# A helical minibinder against Oenococcus oeni chorismate mutase

The target was chorismate mutase from Oenococcus oeni, possibly a single domain of it, and the binder was an 83-residue miniprotein. Every structure and effect on binding here was a model's prediction, and none was measured.

Target sequence: MLKTNLKKERRQINIINFFLIKLLHRRLLIVKKIGLKKQKTGQEIFDKNREKEIKNHLLKEIPDQENIEYYQEIFDIILKSSREVQKNLKKGRA

Starting binder sequence: SEEEEEMAEEAEALASDLDFLKDLYAEAIRRVRRPAEEEGDPYEEENKELVKKKTRALLNFLLREAKDHPEVQKGVREMLASL

Backbone model:
């Protein structure tokens, strides 16, 4: 009996990870643009209502309600990281 | 008018998203194809179909976002047809 070969699944995961990281990178660039606009206008970095709106919209896009808590946890981290990136824009100028 | 400027800015943002998806697809396809030093990857066609499937899903989302922008819709449909 041959050992289980995961090579196909690992290549598929690599392709998905490529899409994920490229989309996250583009998202981060947009987050930085938003942060710079907030600096010019004096707006607060943390927008509680906007983050709630984002999460609610994503719940409508997830066909897999059984695993919804995993997706919510991931997006909580993405949103937290976005706030930290925007805070660091001030530090980068100091 | 202010409304015309807002529509133009939205169209430019959607067009930029389309350009991003074109670049994403092209790079993903390059990564799936055989590198010069590798021959006969048995999964190449299956991996190409996965890349197309994911790109198509993103394009369909962009098409819905561009419902008020026929010029962007045309570009998205042209890319969909080319996959």
């Amino acid at each position: 009996m041959l050992k289980t070969n995961l090579k196909k699944e690992r290549r598929q995961i690599n392709i998905i990870n490529f899409f994920l990281i490229k989309l996250l990178h583009r998202r981060l660039l947009i987050v930085k643009k938003i942060g710079l606009k907030k600096q010019k206008t004096g707006q607060e970095i943390f927008d509680k209502n906007r983050e709630k709106e984002i999460k609610n919209h994503l719940l409508k896009e997830i066909p897999d309600q059984e695993n919804i808590e995993y997706y919510q946890e991931i997006f909580d981290i993405i949103l937290k990281s976005s706030r930290e990136v925007q805070k660091n824009l001030k530090k980068g100028r100091a | 008018s202010e409304e015309e400027e807002e529509m133009a800015e939205e169209a430019e943002a959607l067009a930029s998203d389309l350009d991003f998806l074109k670049d994403l697809y092209a790079e993903a396809i390059r990564r799936v194809r055989r590198p010069a030093e590798e021959e006969g990857d048995p999964y190449e066609e299956e991996n190409k179909e996965l890349v197309k499937k994911k790109t198509r899903a993103l394009l369909n989302f962009l098409l819905r976002e561009a419902k008020d922008h026929p010029e962007v819709q045309k570009g998205v449909r042209e890319m969909l047809a080319s996959l």

The starting design lay along a helical stretch of the target, from K8 to R26. On the binder's first helix, S16 and D17 made polar contacts with target R26, while F20, L24, E27, A28, R31 and V32 covered target I15, F18, F19, K22 and L23. The binder's loop reached target K8 and R11, and its second helix ran beside target Q12, I15, I16 and F19.

## The first helix

Under A28T+V32Q, predicted affinity for the target went down sharply. Binder A28 had rested against target F18 and F19, and binder V32 against target I15. The model could not place this candidate reliably, so its new contacts were unknown. Both substitutions brought larger, more polar side chains to a hydrophobic surface, and either could have been responsible.

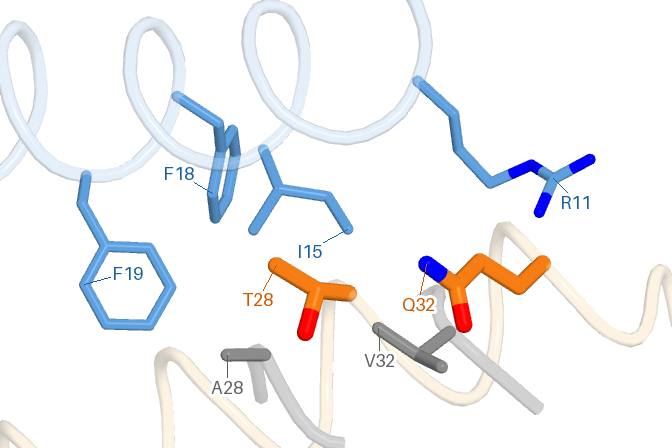
Binder A28T+V32Q near target R11, I15, F18 and F19, with old side chains in gray, new ones in orange and target residues in blue. The close-ups each come from a single predicted structure, whose polar contacts are dashed; only those that persist from model to model count as bonds in the text.

Given F20M+R31A, predicted binding dropped steeply. Binder F20 had spread across target K22, L23 and R26, and binder R31 had leaned on target F18. No dependable complex emerged. Trading a flat ring for flexible methionine and cutting arginine back to a methyl group may each have removed useful packing.

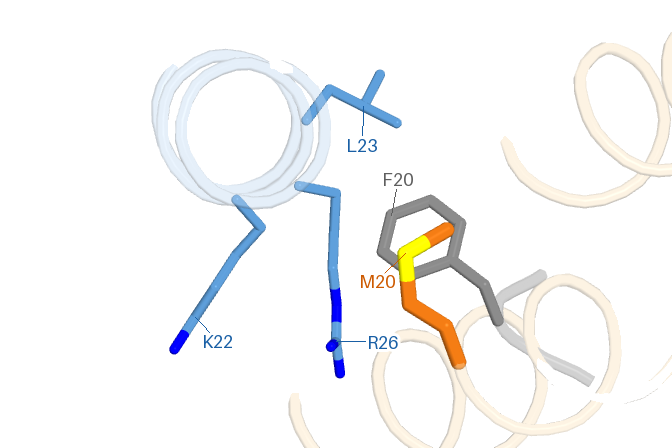
Binder F20M beside target K22, L23 and R26.

## The second helix and the loop

The E46V+V51I+F61Y candidate was predicted to bind far more weakly than the best design so far, still the starting one. Binder E46 had formed a salt bridge with target K8, binder V51 had touched target I15 and F19, and binder F61 had no lasting contact. The new binding position was uncertain. Valine could not keep the salt bridge, and isoleucine might have crowded the hydrophobic patch.

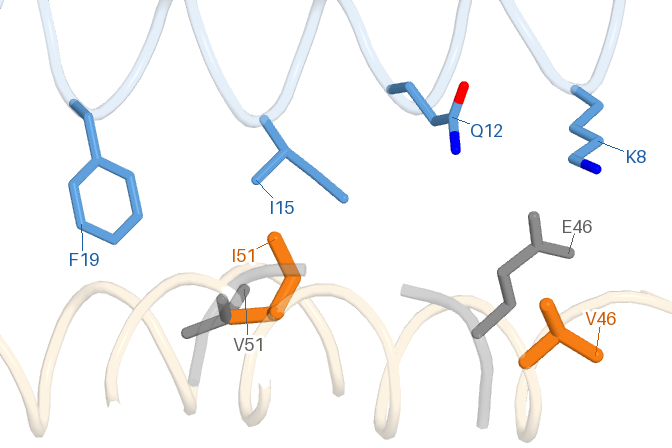
Binder V51I and E46V, laid onto the earlier design's pose, near target K8, Q12, I15 and F19.

Swapped into the starting design, Y43D+K54I boosted predicted binding. Binder D43 touched target K8 as tyrosine had, now placing a negative charge near the lysine, although no salt bridge appeared. Binder I54 kept the contact with target F19 but gave up target I16, and binder L58 lost touch with target F19. The gain may therefore have come from better-matched chemistry, with an acid near a base and a hydrocarbon against an aromatic ring. Both substitutions were carried forward.

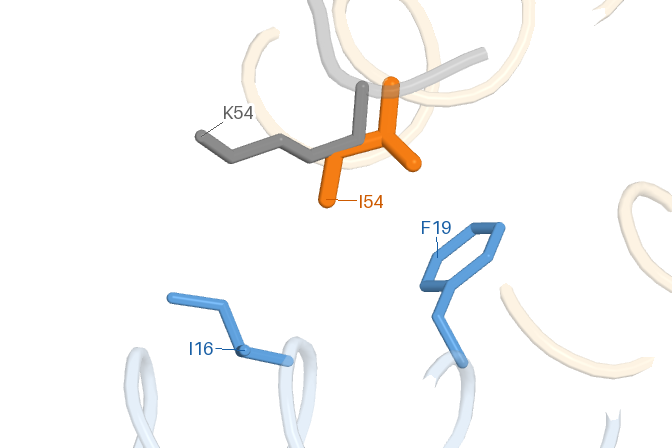
Binder K54I beside target I16 and F19.

## Facing target F18 and F19

With L24W+E38D, modelled affinity fell a long way. Binder L24 had nestled among target F18, F19 and K22, whereas binder E38 had no regular partner on the target. The candidate had no trustworthy docking position. Tryptophan's bulk was the likelier cause, though it was not tested alone.

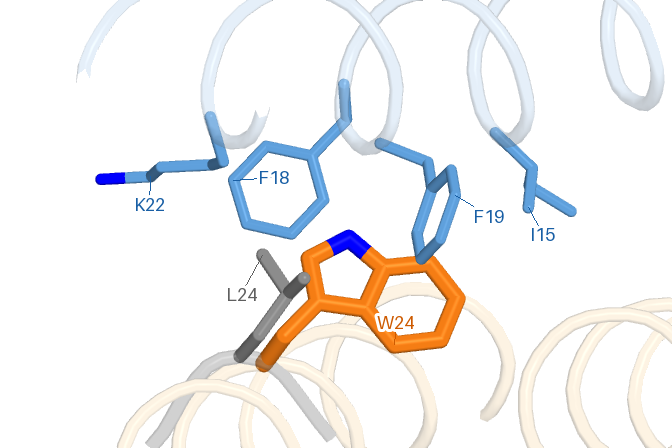
Binder L24W among target I15, F18, F19 and K22.

Computed binding also dropped heavily given A28R+R31Q. Binder A28 had contacted both target F18 and F19, and binder R31 had covered target F18. The model again failed to settle on a complex. A long, charged arginine probably fitted poorly where a methyl group had met aromatic rings, and glutamine offered a shorter chain for packing.

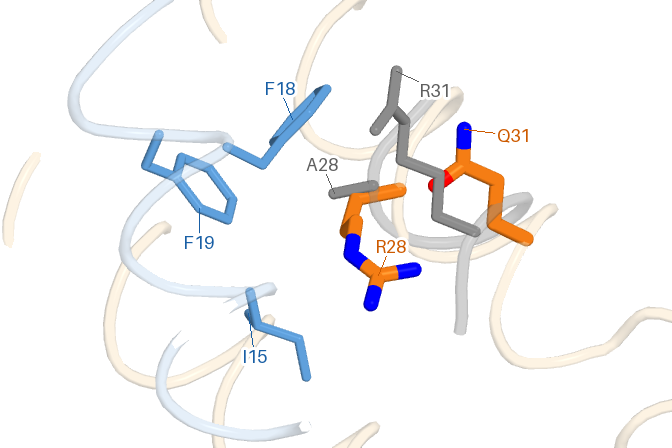
Binder A28R+R31Q near target I15, F18 and F19.

## Around target R11, K8 and F18

The P35V+V76I candidate outperformed the best design so far in predicted binding. Binder P35 had made no consistent contact, but V35 packed against target R11. Binder E39 gained a salt bridge to the same arginine, and binder D41 gained packing against it. Binder position 76, in the third helix, stayed off the target. Removing proline may have relaxed the end of the first helix around target R11, although V76I could have helped indirectly. Both were kept.

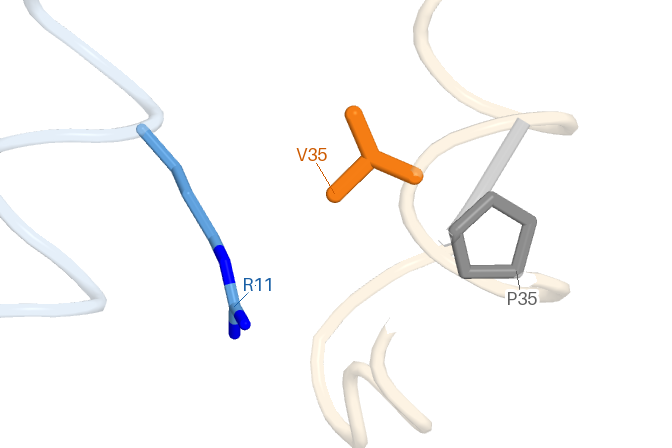
Binder P35V next to target R11.

Introducing E27W+D43N severely impaired predicted binding. Binder E27 had lain against target F18, and binder D43 against target K8. With no reliable placement, the cause was unresolved. Tryptophan might have been too large, while asparagine removed a negative charge from a basic part of the site.

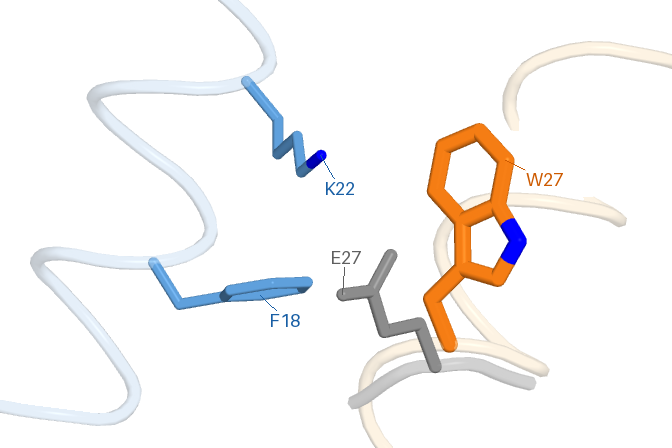
Binder E27W beside target F18 and K22.

## Outside the contact surface and near target R26

Under E5A+I29K+F61A, expected affinity went up. None of these binder positions steadily touched the target before or after, yet binder L58 regained target F19 and also reached target L23. A small shift in the binder's helices could have brought it closer, but the contacts did not show which substitution mattered. All three were carried forward.

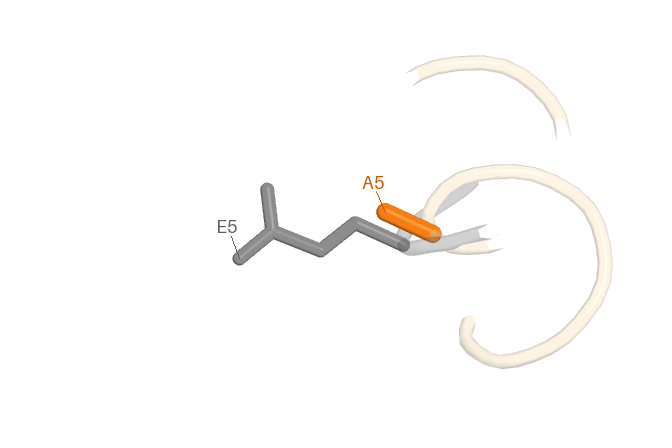
Binder E5A, with no target residue close enough to be drawn.

Given A11S+D17L, predicted binding stayed level. Binder position 11 remained off the interface. Binder D17 had formed a salt bridge with target R26, and L17 packed against that residue instead. The salt bridge thus seemed replaceable, perhaps because arginine also offers a hydrocarbon stretch. Neither substitution was kept.

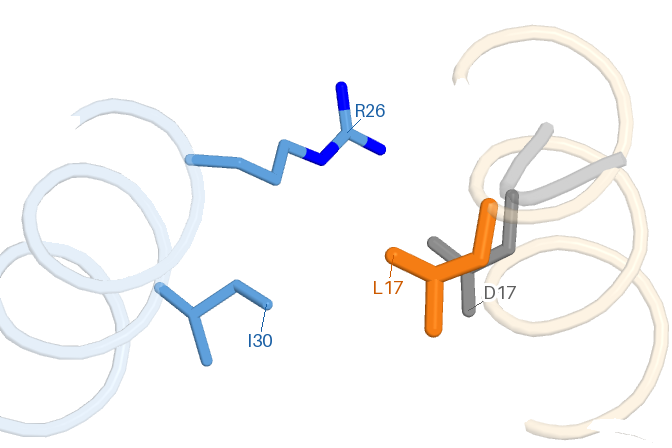
Binder D17L near target R26 and I30.

## Along target Q12, I15 and F19

The L50R+L58F candidate fell far short of the best design so far in modelled binding. Binder L50 had packed against target Q12 and I15, and binder L58 against target F19 and L23. The candidate could not be positioned with confidence. Arginine added positive charge facing an already basic target, and phenylalanine may have overfilled the leucine's space.

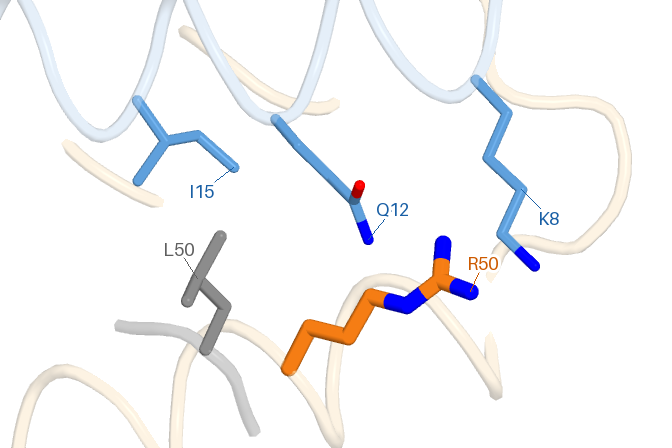
Binder L50R, laid onto the earlier design's pose, near target K8, Q12 and I15.

Swapping in E46W+L50W+V51I greatly weakened predicted binding. Binder W46 touched target Q12 in place of the salt bridge to target K8. Binder W50 left target Q12 and spanned target I15, I16 and F19, while binder I51 reached target I15 as well as F19. Elsewhere, binder F20, N47 and L58 lost their contacts with target K22, I15 and F19, respectively. The larger side chains appeared to gain local packing at the expense of the wider fit.

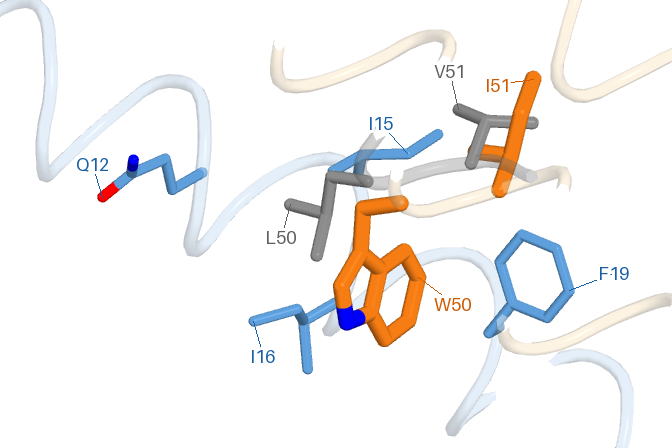
Binder L50W and V51I against target Q12, I15, I16 and F19.

## From target F18 to R26

Under D17L+L24V, predicted affinity held steady. Binder L17 again replaced the salt bridge to target R26 with packing. Binder V24 kept target F19 and K22 but no longer reached F18. Since D17L had also appeared in an earlier level candidate, a smaller hydrophobic residue seemed tolerable at position 24. The pair was not retained.

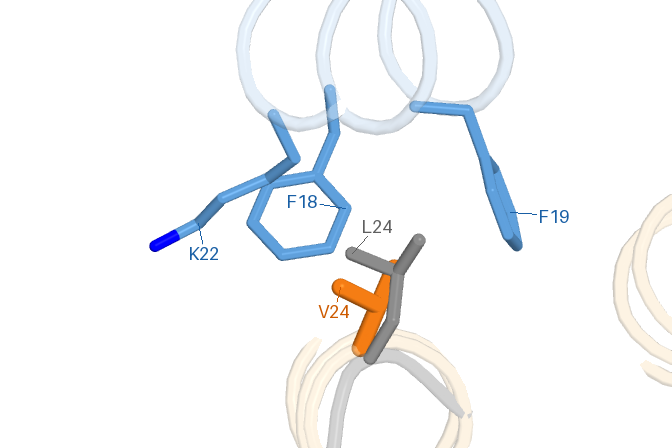
Binder L24V beside target F18, F19 and K22.

Given D17F+L24E, computed binding dropped. Binder F17 packed on target R26 without the salt bridge. Binder E24 kept target F18 and K22 and formed a salt bridge with the lysine, but lost target F19. Binder V51 and L58 also lost target F19, although binder I54 picked up target I16. The new charge pair apparently did not make up for uncovering that ring, though D17F may have shared the blame.

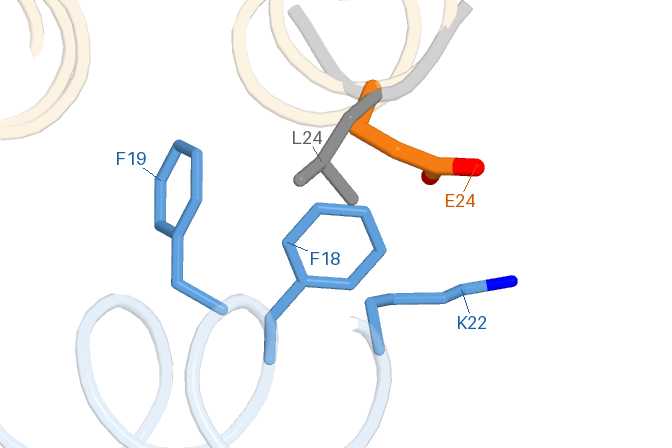
Binder L24E beside target F18, F19 and K22.

The E27D+A28Y+I54Y candidate was predicted to underperform the best design so far by a wide margin. Binder E27 had touched target F18, binder I54 target F19, and binder A28 both. No credible complex was found. Aspartate shortened one contact's reach, and the tyrosines probably needed more room than this surface allowed.

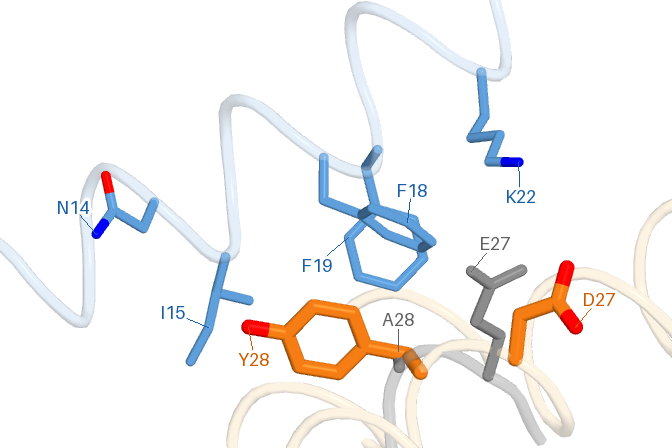
Binder A28Y and E27D near target N14, I15, F18, F19 and K22.

Placed in the best design so far, L24Y+E46Y+L50V sharply impaired predicted binding. Binder L24 had met target F18, F19 and K22, binder E46 had paired with target K8, and binder L50 had covered target Q12 and I15. The new arrangement was uncertain. Crowding at 24, the lost charge at 46 and a shorter side chain at 50 were all plausible causes.

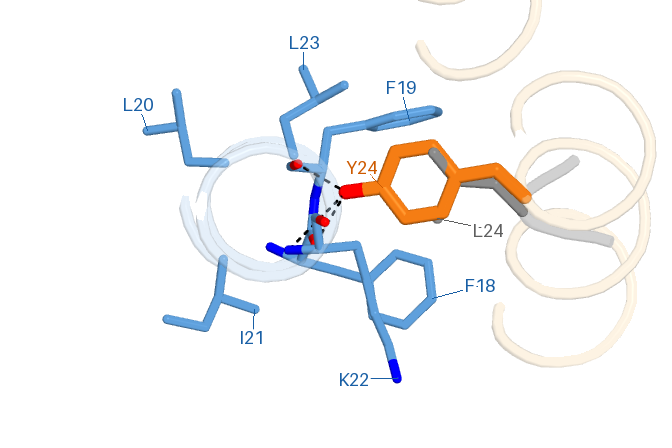
Binder L24Y near target F18, F19, K22 and L23.

## The whole interface

The best design overall carried E5A+I29K+P35V+Y43D+K54I+F61A+V76I. It was predicted to bind far better than the starting design, with a confidently modelled interface.

Final binder sequence: SEEEAEMAEEAEALASDLDFLKDLYAEAKRRVRRVAEEEGDPDEEENKELVKKITRALLNALLREAKDHPEVQKGIREMLASL

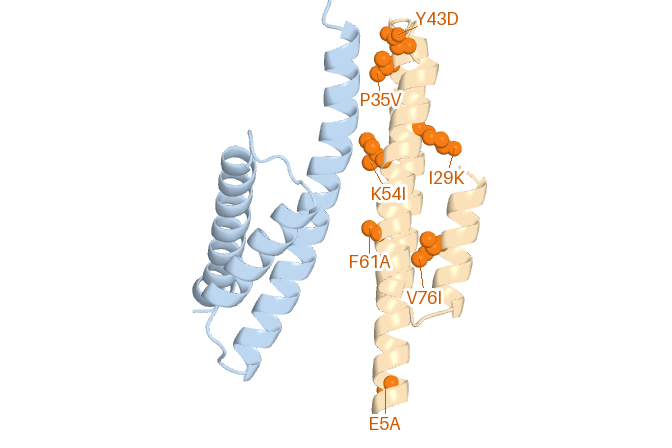
The final complex, with the target in pale blue, the binder in pale orange and side chains that differ from the start as orange spheres.

The predictions favored close hydrophobic cover of target I15, F18, F19 and L23. On the binder, that meant phenylalanine at 20, leucine or valine at 24, alanine at 28, and aliphatic side chains at V32, L50, V51, I54 and L58, with the long chains of E27 and R31 against target F18.

They also favored acids around the target's basic residues: binder D43 and E46 near target K8, and binder E39 and D41 at target R11, supported by binder V35 and a backbone hydrogen bond from binder G40. At target R26, binder S16 supplied a hydrogen bond, and binder position 17 accepted aspartate or leucine.

The predictions disfavored candidates that enlarged binder A28, put aromatic rings at binder 24, 27, 50, 54 or 58, set charges against the hydrophobic patch, or removed the acids near target K8. Because substitutions came in groups, these preferences remained inferences about individual positions.